User: The target is a class II aldolase/adducin N-terminal domain-containing protein from Methylothermaceae.

Target sequence: MTSEGVIKFDLEYTPSPPSEWQGFPHLEAWRTIFFRLGLIGKDPNRYQGLSYGNISQRVGRKRFIISGTQTGGNASLGREHYCVIEKVALETGRVWAQGPIPPSSETLTHAAVYQASYQVNAVIHGHCPEIWQAADMMDYPQTPCSIEYGTPAMAKAVAALVIRRPFSGIIVMKGHRDGILSYANNIDNAGQLLVKTLAEVLAWEKAVMES

Starting minibinder: MSEEDLRGMSDADALEFMADAARELERRFGNDAMEAEIRRRFADPDFLRNYDDDDGDTIADVAADFLAFFRFVTS

Co-folded model of the target and the binder:
Amino acid sequence: MTSEGVIKFDLEYTPSPPSEWQGFPHLEAWRTIFFRLGLIGKDPNRYQGLSYGNISQRVGRKRFIISGTQTGGNASLGREHYCVIEKVALETGRVWAQGPIPPSSETLTHAAVYQASYQVNAVIHGHCPEIWQAADMMDYPQTPCSIEYGTPAMAKAVAALVIRRPFSGIIVMKGHRDGILSYANNIDNAGQLLVKTLAEVLAWEKAVMES
Amino acid sequence: MSEEDLRGMSDADALEFMADAARELERRFGNDAMEAEIRRRFADPDFLRNYDDDDGDTIADVAADFLAFFRFVTS
């Protein structure tokens, strides 16, 4: 059973017009970068053709904006492809959302990051086989392989790791094939960290090949 | 303590509850910055209203949310 792209939480969704939040151009610019790098996307030969990757930005104490369901394959998103998360009850796996599109299947995971640290204002989820496969070798923080994406169990594992490193970080989601989270105090830092992490892994791979 | 108990507390008592819970999370997970961030953000109700308040929440409402998070991560 594939778990990619399937909503596994209780969604209270209210359709509404697109949000006018000020951060949209910059958030979408970073999503576009990761689309071009292939960490956000859609590949007919992977994950049963379902799109992957999502991005979010905090817009209040408990409110955040997240890319909508199945938008990973779009080269460019408008405001109509983003959803407002009004609140999340992690214990019960319940999400209150509004917007022109339902939210990403990873909404609980993003919420867990934001609830674990008020210093985090941006979260990127991408798929990156290189980083994912290198987690043990590079000693990156990781969730247990038995825990599936989009579940309260994944949210709990992610929250625990963020509490340990509340300013910024990379998390390898071992129970979610190729799944990576990057989080930081703003989208620039979250994006730069993810690119740097990929470069570190690629550099390590080159070093190993030469020895 | 219940979320109803928290919502009956003064802002000062609710802040101290959050600070205590944050110290316990720090001990469990090895963080040393969570209590300080809680105090920085929520010691001044005007800060919550001006910068962090989405819905007109009081400090007690924030504490109730924090209790739910605390229970979630420690269960």

Reply: All structures and binding effects here are model predictions, so experiments might show something different.

User: What does F29Q/F69Y do to the binder?

Reply: Predicted binding is much weaker, and the mutant cannot be placed reliably on the target. In the starting design, Phe29 lies against the target's Ala160 and Ile163, while Phe69 nestles among its Leu90, Gln115, Ala116, Ala159 and Ile163. Both mutations bring polar groups to a largely nonpolar surface, which may be the cost. The start remains the working design.

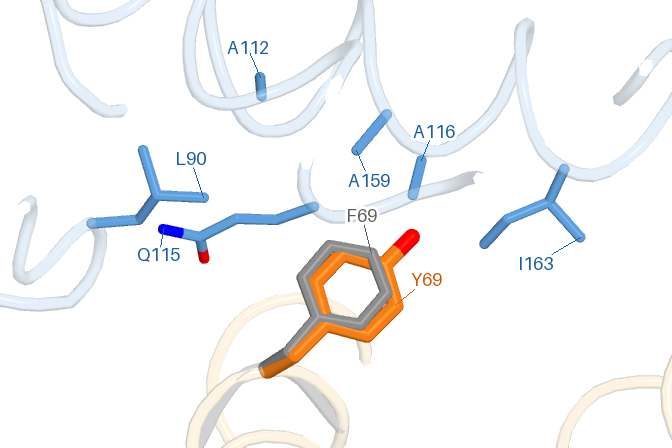
F69Y is shown near the target's Leu90, Ala116 and Ile163, with the old side chain gray, the new one orange and target residues blue. Only one of the repeated predictions is pictured each time, with dashes for its possible hydrogen bonds; some don't hold up in repeat predictions, and the text doesn't count them.

User: How about F29L/N31Q/V62A/D65F?

Reply: This comes out far behind in the prediction, with no dependable binding arrangement. Besides shrinking Phe29, it lengthens Asn31, which hydrogen-bonds to the target's Ile163 backbone. Val62 and Asp65 both meet the target's Arg61, and phenylalanine cannot replace the aspartate's salt bridge. Any of these changes could contribute.

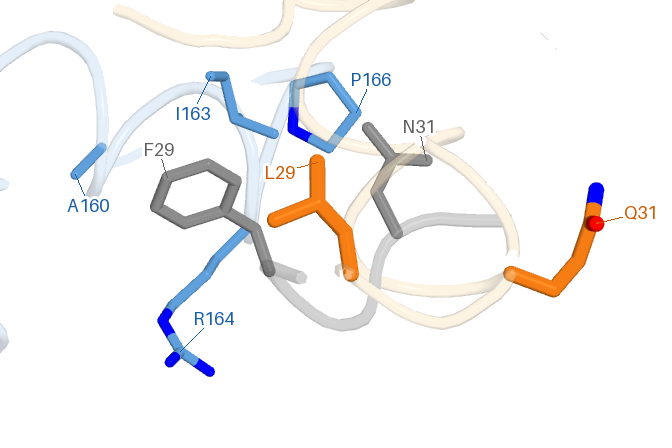
N31Q and F29L are laid onto the earlier design's pose, beside the target's Ala160, Ile163, Arg164 and Pro166.

User: What happens with F29M/V62E/F69Y/S75E?

Reply: The predicted effect is strongly negative, and the binder's placement is uncertain. Glutamates might seem suited to the target's Arg61 and Lys156, which Val62 and Ser75 contact. Any such benefit appears outweighed, perhaps by losing the Phe29 ring or adding a hydroxyl to Phe69.

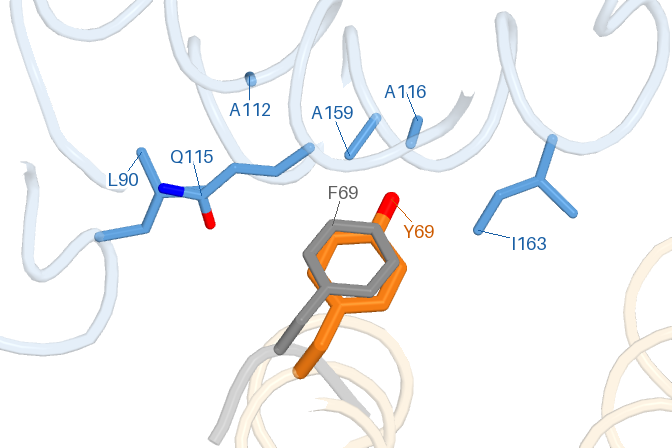
F69Y is shown with the target's Leu90, Gln115, Ala116, Ala159 and Ile163.

User: And L25R/D54E/V62M/F72V?

Reply: By the model, it is far less likely to bind, and no convincing complex emerges. The binder's Phe72 spans the target's Leu90, Glu91, Pro152, Ala155 and Lys156, a patch probably too broad for valine. The mutant also puts a charge near the target's Ile163 and lengthens Asp54 and Val62 beside its Arg61, so the cause is unresolved.

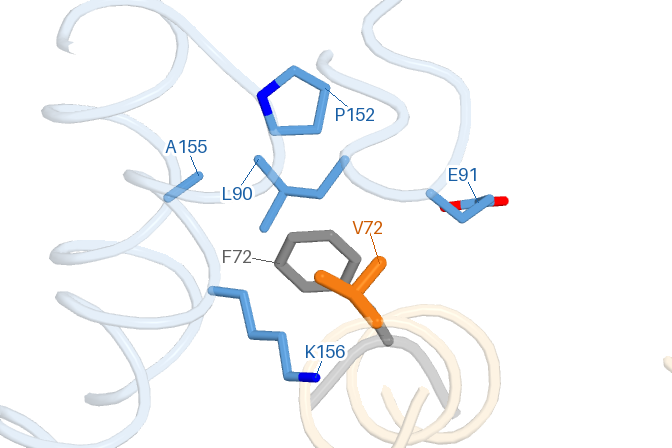
F72V is shown with the target's Leu90, Glu91, Pro152, Ala155 and Lys156.

User: What does F42W/D55Y/F72N/S75Y give?

Reply: It is computed to be very unfavorable, without a trustworthy pose. Asp55 gives up the charge that pairs with the target's Lys62, and Phe72 becomes small and polar. Bulkier groups also replace Phe42, next to the target's Arg61 and Tyr118, and Ser75, which hydrogen-bonds to its Lys156. Extra rings elsewhere apparently do not compensate.

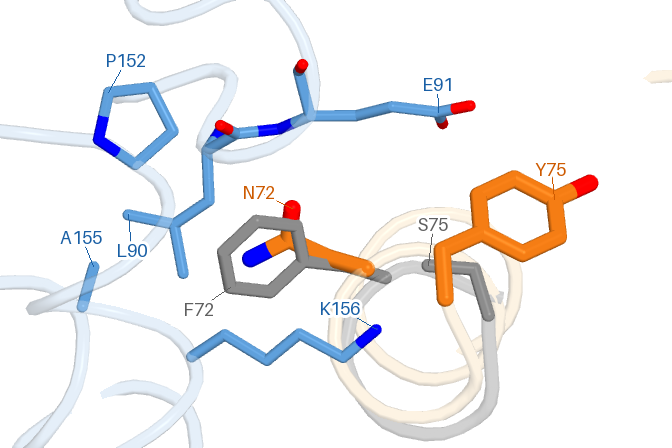
F72N and S75Y are shown near the target's Leu90, Glu91, Pro152 and Lys156.

User: How does M34N/F72M fare?

Reply: Predicted binding is much weaker. Asn34 loses the contact Met34 makes with the target's Ile163. Met72 still reaches the target's Leu90, Glu91 and Lys156, but misses Pro152 and Ala155, suggesting that a flexible chain covers this patch less well than a ring. The binder's Arg41 also loses its hydrogen bond to the target's Tyr118 backbone, and new contacts from Leu25, Glu37 and Phe47 do not offset the losses.

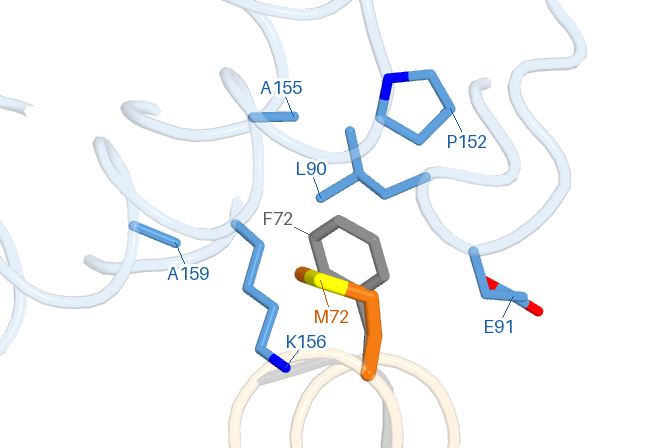
F72M is shown with the target's Leu90, Glu91, Pro152, Ala155 and Lys156.

User: What about R28L/A33D/R41K/F72K?

Reply: The mutant falls far behind in the prediction and has no well-defined position on the target. Arg28 and Ala33 only graze the target, whereas Arg41 holds its Tyr118. Lys72 could in principle pair with the target's Glu91, but it replaces a ring with a positive charge near Lys156, a plausible liability.

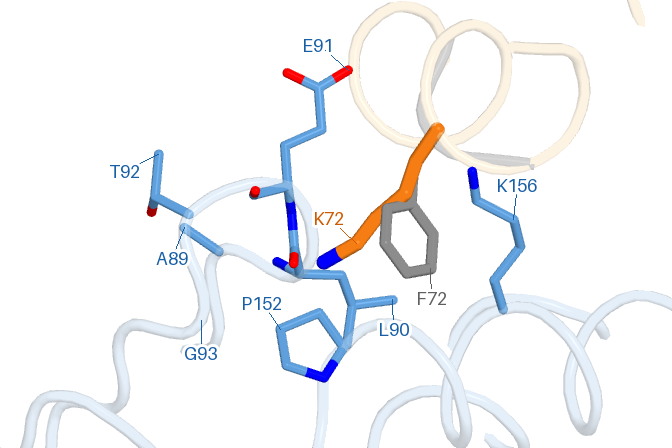
F72K is laid onto the earlier design's pose, near the target's Leu90, Glu91, Pro152 and Lys156.

User: What is the effect of F42L/R49A?

Reply: Predicted binding is about the same. Leu42 loses the contacts Phe42 makes with the target's Arg61 and Tyr118, but the binder's Phe47 picks up both, and Asp65 gains a salt bridge to the target's Lys62. One ring seems able to stand in for another here. Position 49 makes no lasting contact either way. The start is still the working design.

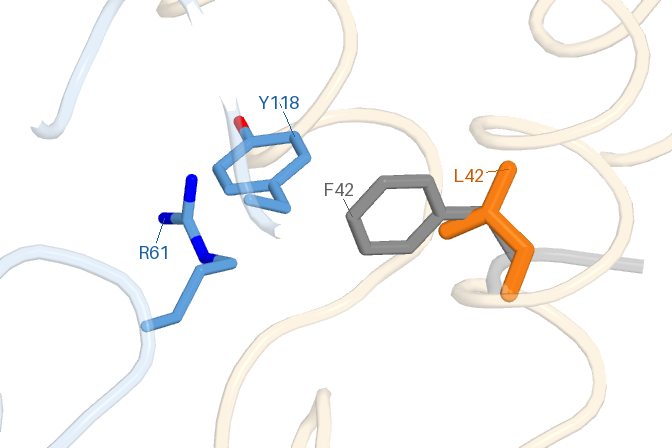
F42L is shown with the target's Arg61 and Tyr118.

User: And N31S/M34Y?

Reply: Predicted binding is stronger. Ser31 preserves the hydrogen bond to the target's Ile163 backbone and now rests against Arg164. Where Met34 touches only the target's Ile163, Tyr34 also reaches Pro166 and Ala116 and hydrogen-bonds to the Ala116 backbone. Tyrosine plausibly suits this spot by combining a broad ring with a polar tip, though neither mutation is tested alone.

Elsewhere, the binder's Leu25, Phe47 and Tyr51 gain contacts with the target's Ile163, Tyr118 and Arg58, respectively. This mutant becomes the working design.

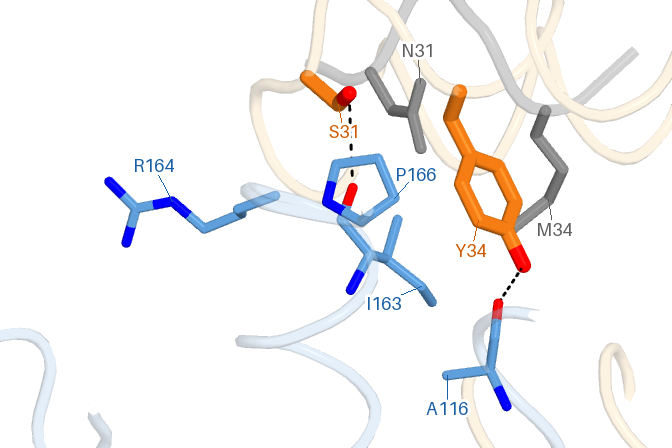
N31S and M34Y are shown with the target's Ala116, Ile163, Arg164 and Pro166.

User: On that design, what does D65N/F69S do?

Reply: The model makes it far less likely to bind and finds no reliable pose. Asn65 lacks the charge for the salt bridge to the target's Arg61. Serine is probably too small and polar to cover the target's Gln115, Ala116, Ala159 and Ile163 as Phe69 does.

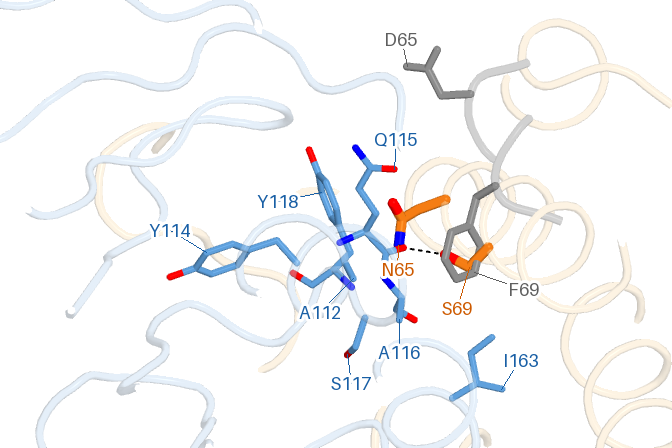
F69S and D65N are shown near the target's Gln115, Ala116, Tyr118 and Ile163.

User: How about L25P/D61E?

Reply: The predicted effect is large and negative. Pro25 loses the leucine's contact with the target's Ile163, and the binder's Glu61 makes no stable contact where Asp61 brushes the target's Arg61. Tyr34 also slips off the target's Pro166, and Arg41 and Phe47 off its Tyr118. Proline may distort the binder's second helix, which could explain such scattered losses.

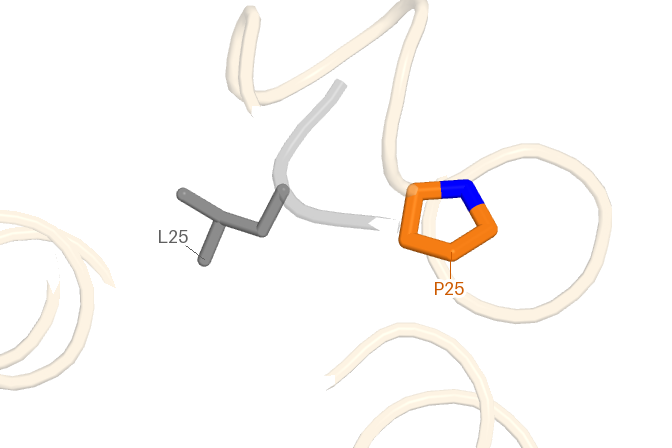
L25P is shown with the old binder laid onto the new pose, and no target residue is close enough to be drawn.

User: What happens with S31N/Y34I/D57T/F69I?

Reply: It comes out well behind in the prediction. Asn31 adds a hydrogen bond to the target's Arg164 backbone, but Ile34 loses the bond to Ala116 and only skims Ile163. Thr57 touches the target's Arg61 without the aspartate's salt bridge. Ile69 keeps the target's Gln115 and Ala116 but misses Ala159 and Ile163, suggesting that reach matters as well as hydrophobicity.

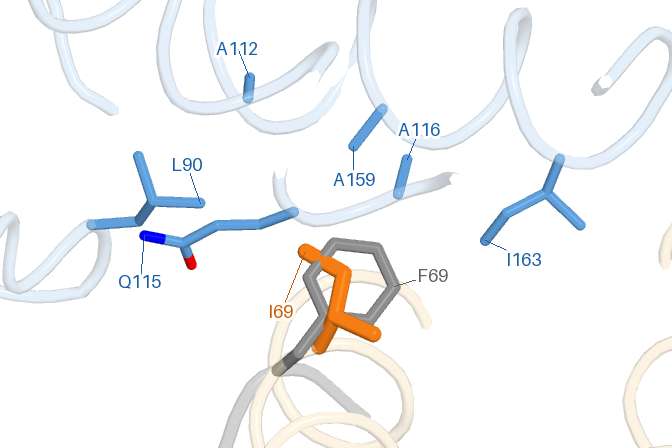
F69I is shown with the target's Gln115, Ala116, Ala159 and Ile163.

User: And F47Y/D61Q/F69T/F72V?

Reply: This is computed to be highly unfavorable, with no credible placement. Phe69 and Phe72 both become short, branched residues, probably leaving much of the target's helical surface uncovered. That obscures any effect of adding a hydroxyl to Phe47, beside the target's Tyr118, or of neutralizing the binder's Asp61.

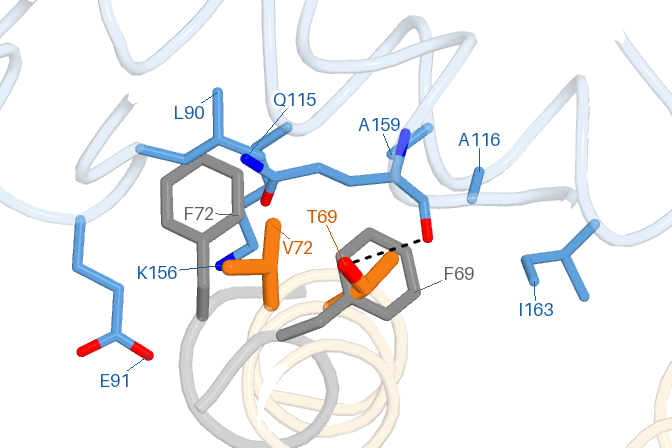
F69T and F72V are shown near the target's Leu90, Ala116, Lys156 and Ile163.

User: What does R41L/F42L/R49A/Y51F give?

Reply: It comes out ahead in the prediction. Phe51 keeps the tyrosine's contacts with the target's Arg58, Gly60 and Arg61 and adds Tyr118, which positions 41 and 42 no longer touch. Leu41 leans against the target's Gln119 in place of the arginine's hydrogen bond, while Ala49 stays off the interface. Tyr34 fits less closely against the target's Ala116 but keeps its hydrogen bond.

Since F42L/R49A is neutral on the starting design, R41L or Y51F may supply the gain, although the contacts do not fully explain it. Removing arginines may also help against this positively charged patch. All four mutations enter the working design.

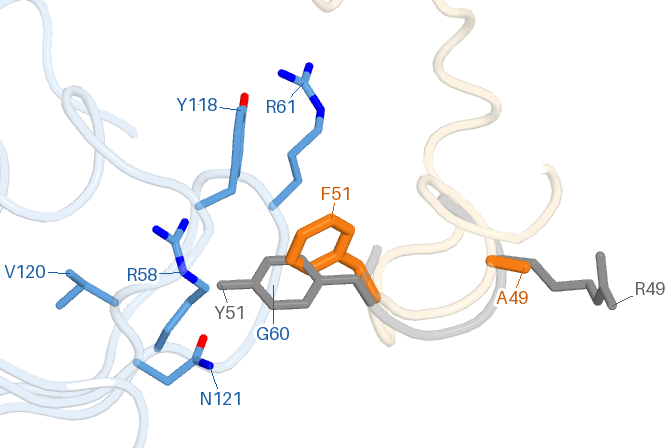
Y51F and R49A are shown near the target's Arg58, Gly60, Arg61 and Tyr118.

User: How does F29L/E37L/R40H/V73T fare?

Reply: Predicted binding is far weaker. Leu29 loses the target's Ala160, Thr73 loses its Ala159, and Leu37 gives up the glutamate's contacts with its Gln119 and Phe167. His40 reaches the target's Tyr118, but Tyr34 loses its hydrogen bond to Ala116, and Leu25 and Ser31 no longer press against Ile163. The cluster around that isoleucine seems to loosen.

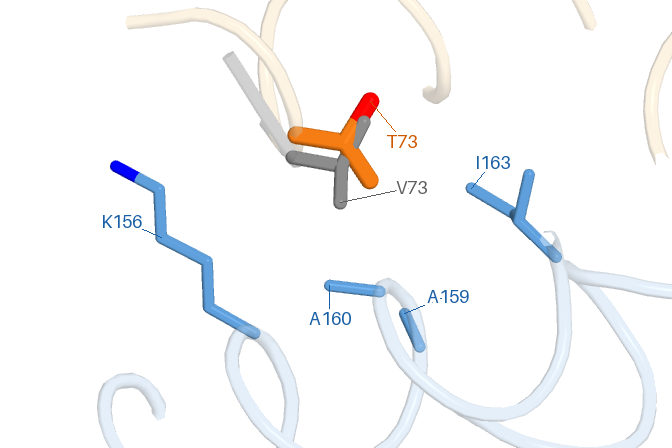
V73T is shown with the target's Lys156, Ala159, Ala160 and Ile163.

User: What about A33V/F70Y?

Reply: The predicted effect is roughly neutral. Val33 reaches the target's Pro166 and Phe167, which the alanine does not, while Ser31 loses some contact with its Ile163. Position 70 has no consistent contact before or after. The gain and loss may cancel, and the working design is unchanged.

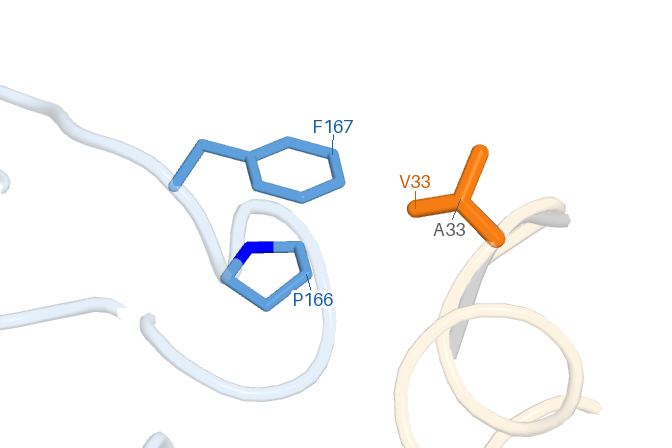
A33V is shown with the target's Pro166 and Phe167.

User: And L25H/D61L?

Reply: By the model, this mutant is much less likely to bind, and its pose is uncertain. Polar histidine replaces the leucine against the target's Ile163, and the binder loses an acid near the target's Arg61. Arginine, proline and histidine at position 25 all accompany large predicted losses, though never as lone mutations.

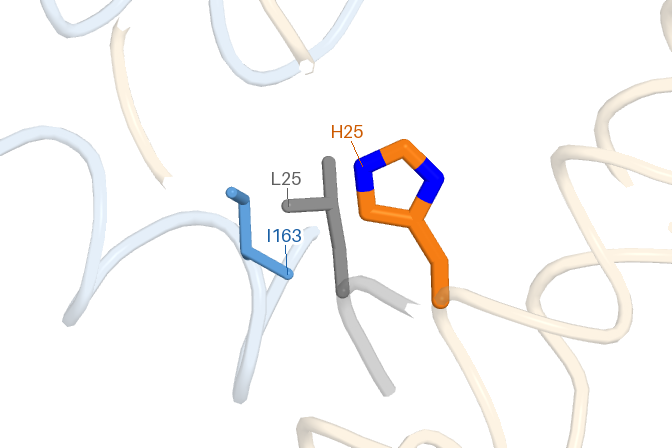
L25H is shown with the target's Ile163.

User: Which design is best overall, and what does this target want?

Reply: The best is the working design, carrying N31S/M34Y/R41L/F42L/R49A/Y51F. Its predicted binding is stronger than the start's, and its interface is modelled with confidence.

Final sequence: MSEEDLRGMSDADALEFMADAARELERRFGSDAYEAEIRRLLADPDFLANFDDDDGDTIADVAADFLAFFRFVTS

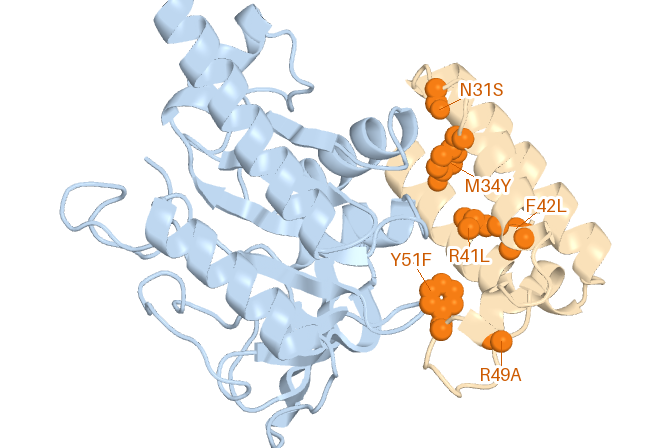
The whole final complex is shown with the target pale blue, the binder pale orange and side chains that differ from the start as orange spheres.

The predictions favor nonpolar cover for the target's helical surface. The binder's Leu25, Phe29, Phe69 and Val73 surround the target's Ile163, while Phe72 spans its Leu90, Pro152 and Lys156. Ser31 and Tyr34 add hydrogen bonds to the target's backbone at Ile163 and Ala116, and Ser75 bonds to its Lys156.

Along the target's loops, the predictions favor Phe47 and Phe51 against Tyr118, Glu37 and Leu41 at Gln119, and acidic Asp57 and Asp65 with nonpolar Val62 at Arg61. Binder positions 33, 42, 49 and 70 appear more tolerant.

The changes to avoid are replacing the phenylalanines at 29, 69 or 72, putting polar residues or proline at 25, shrinking position 34, and removing the acids facing the target's Arg61. Every mutant with such a change has much weaker predicted binding, though each carries other mutations too, so the share of any one position remains an inference.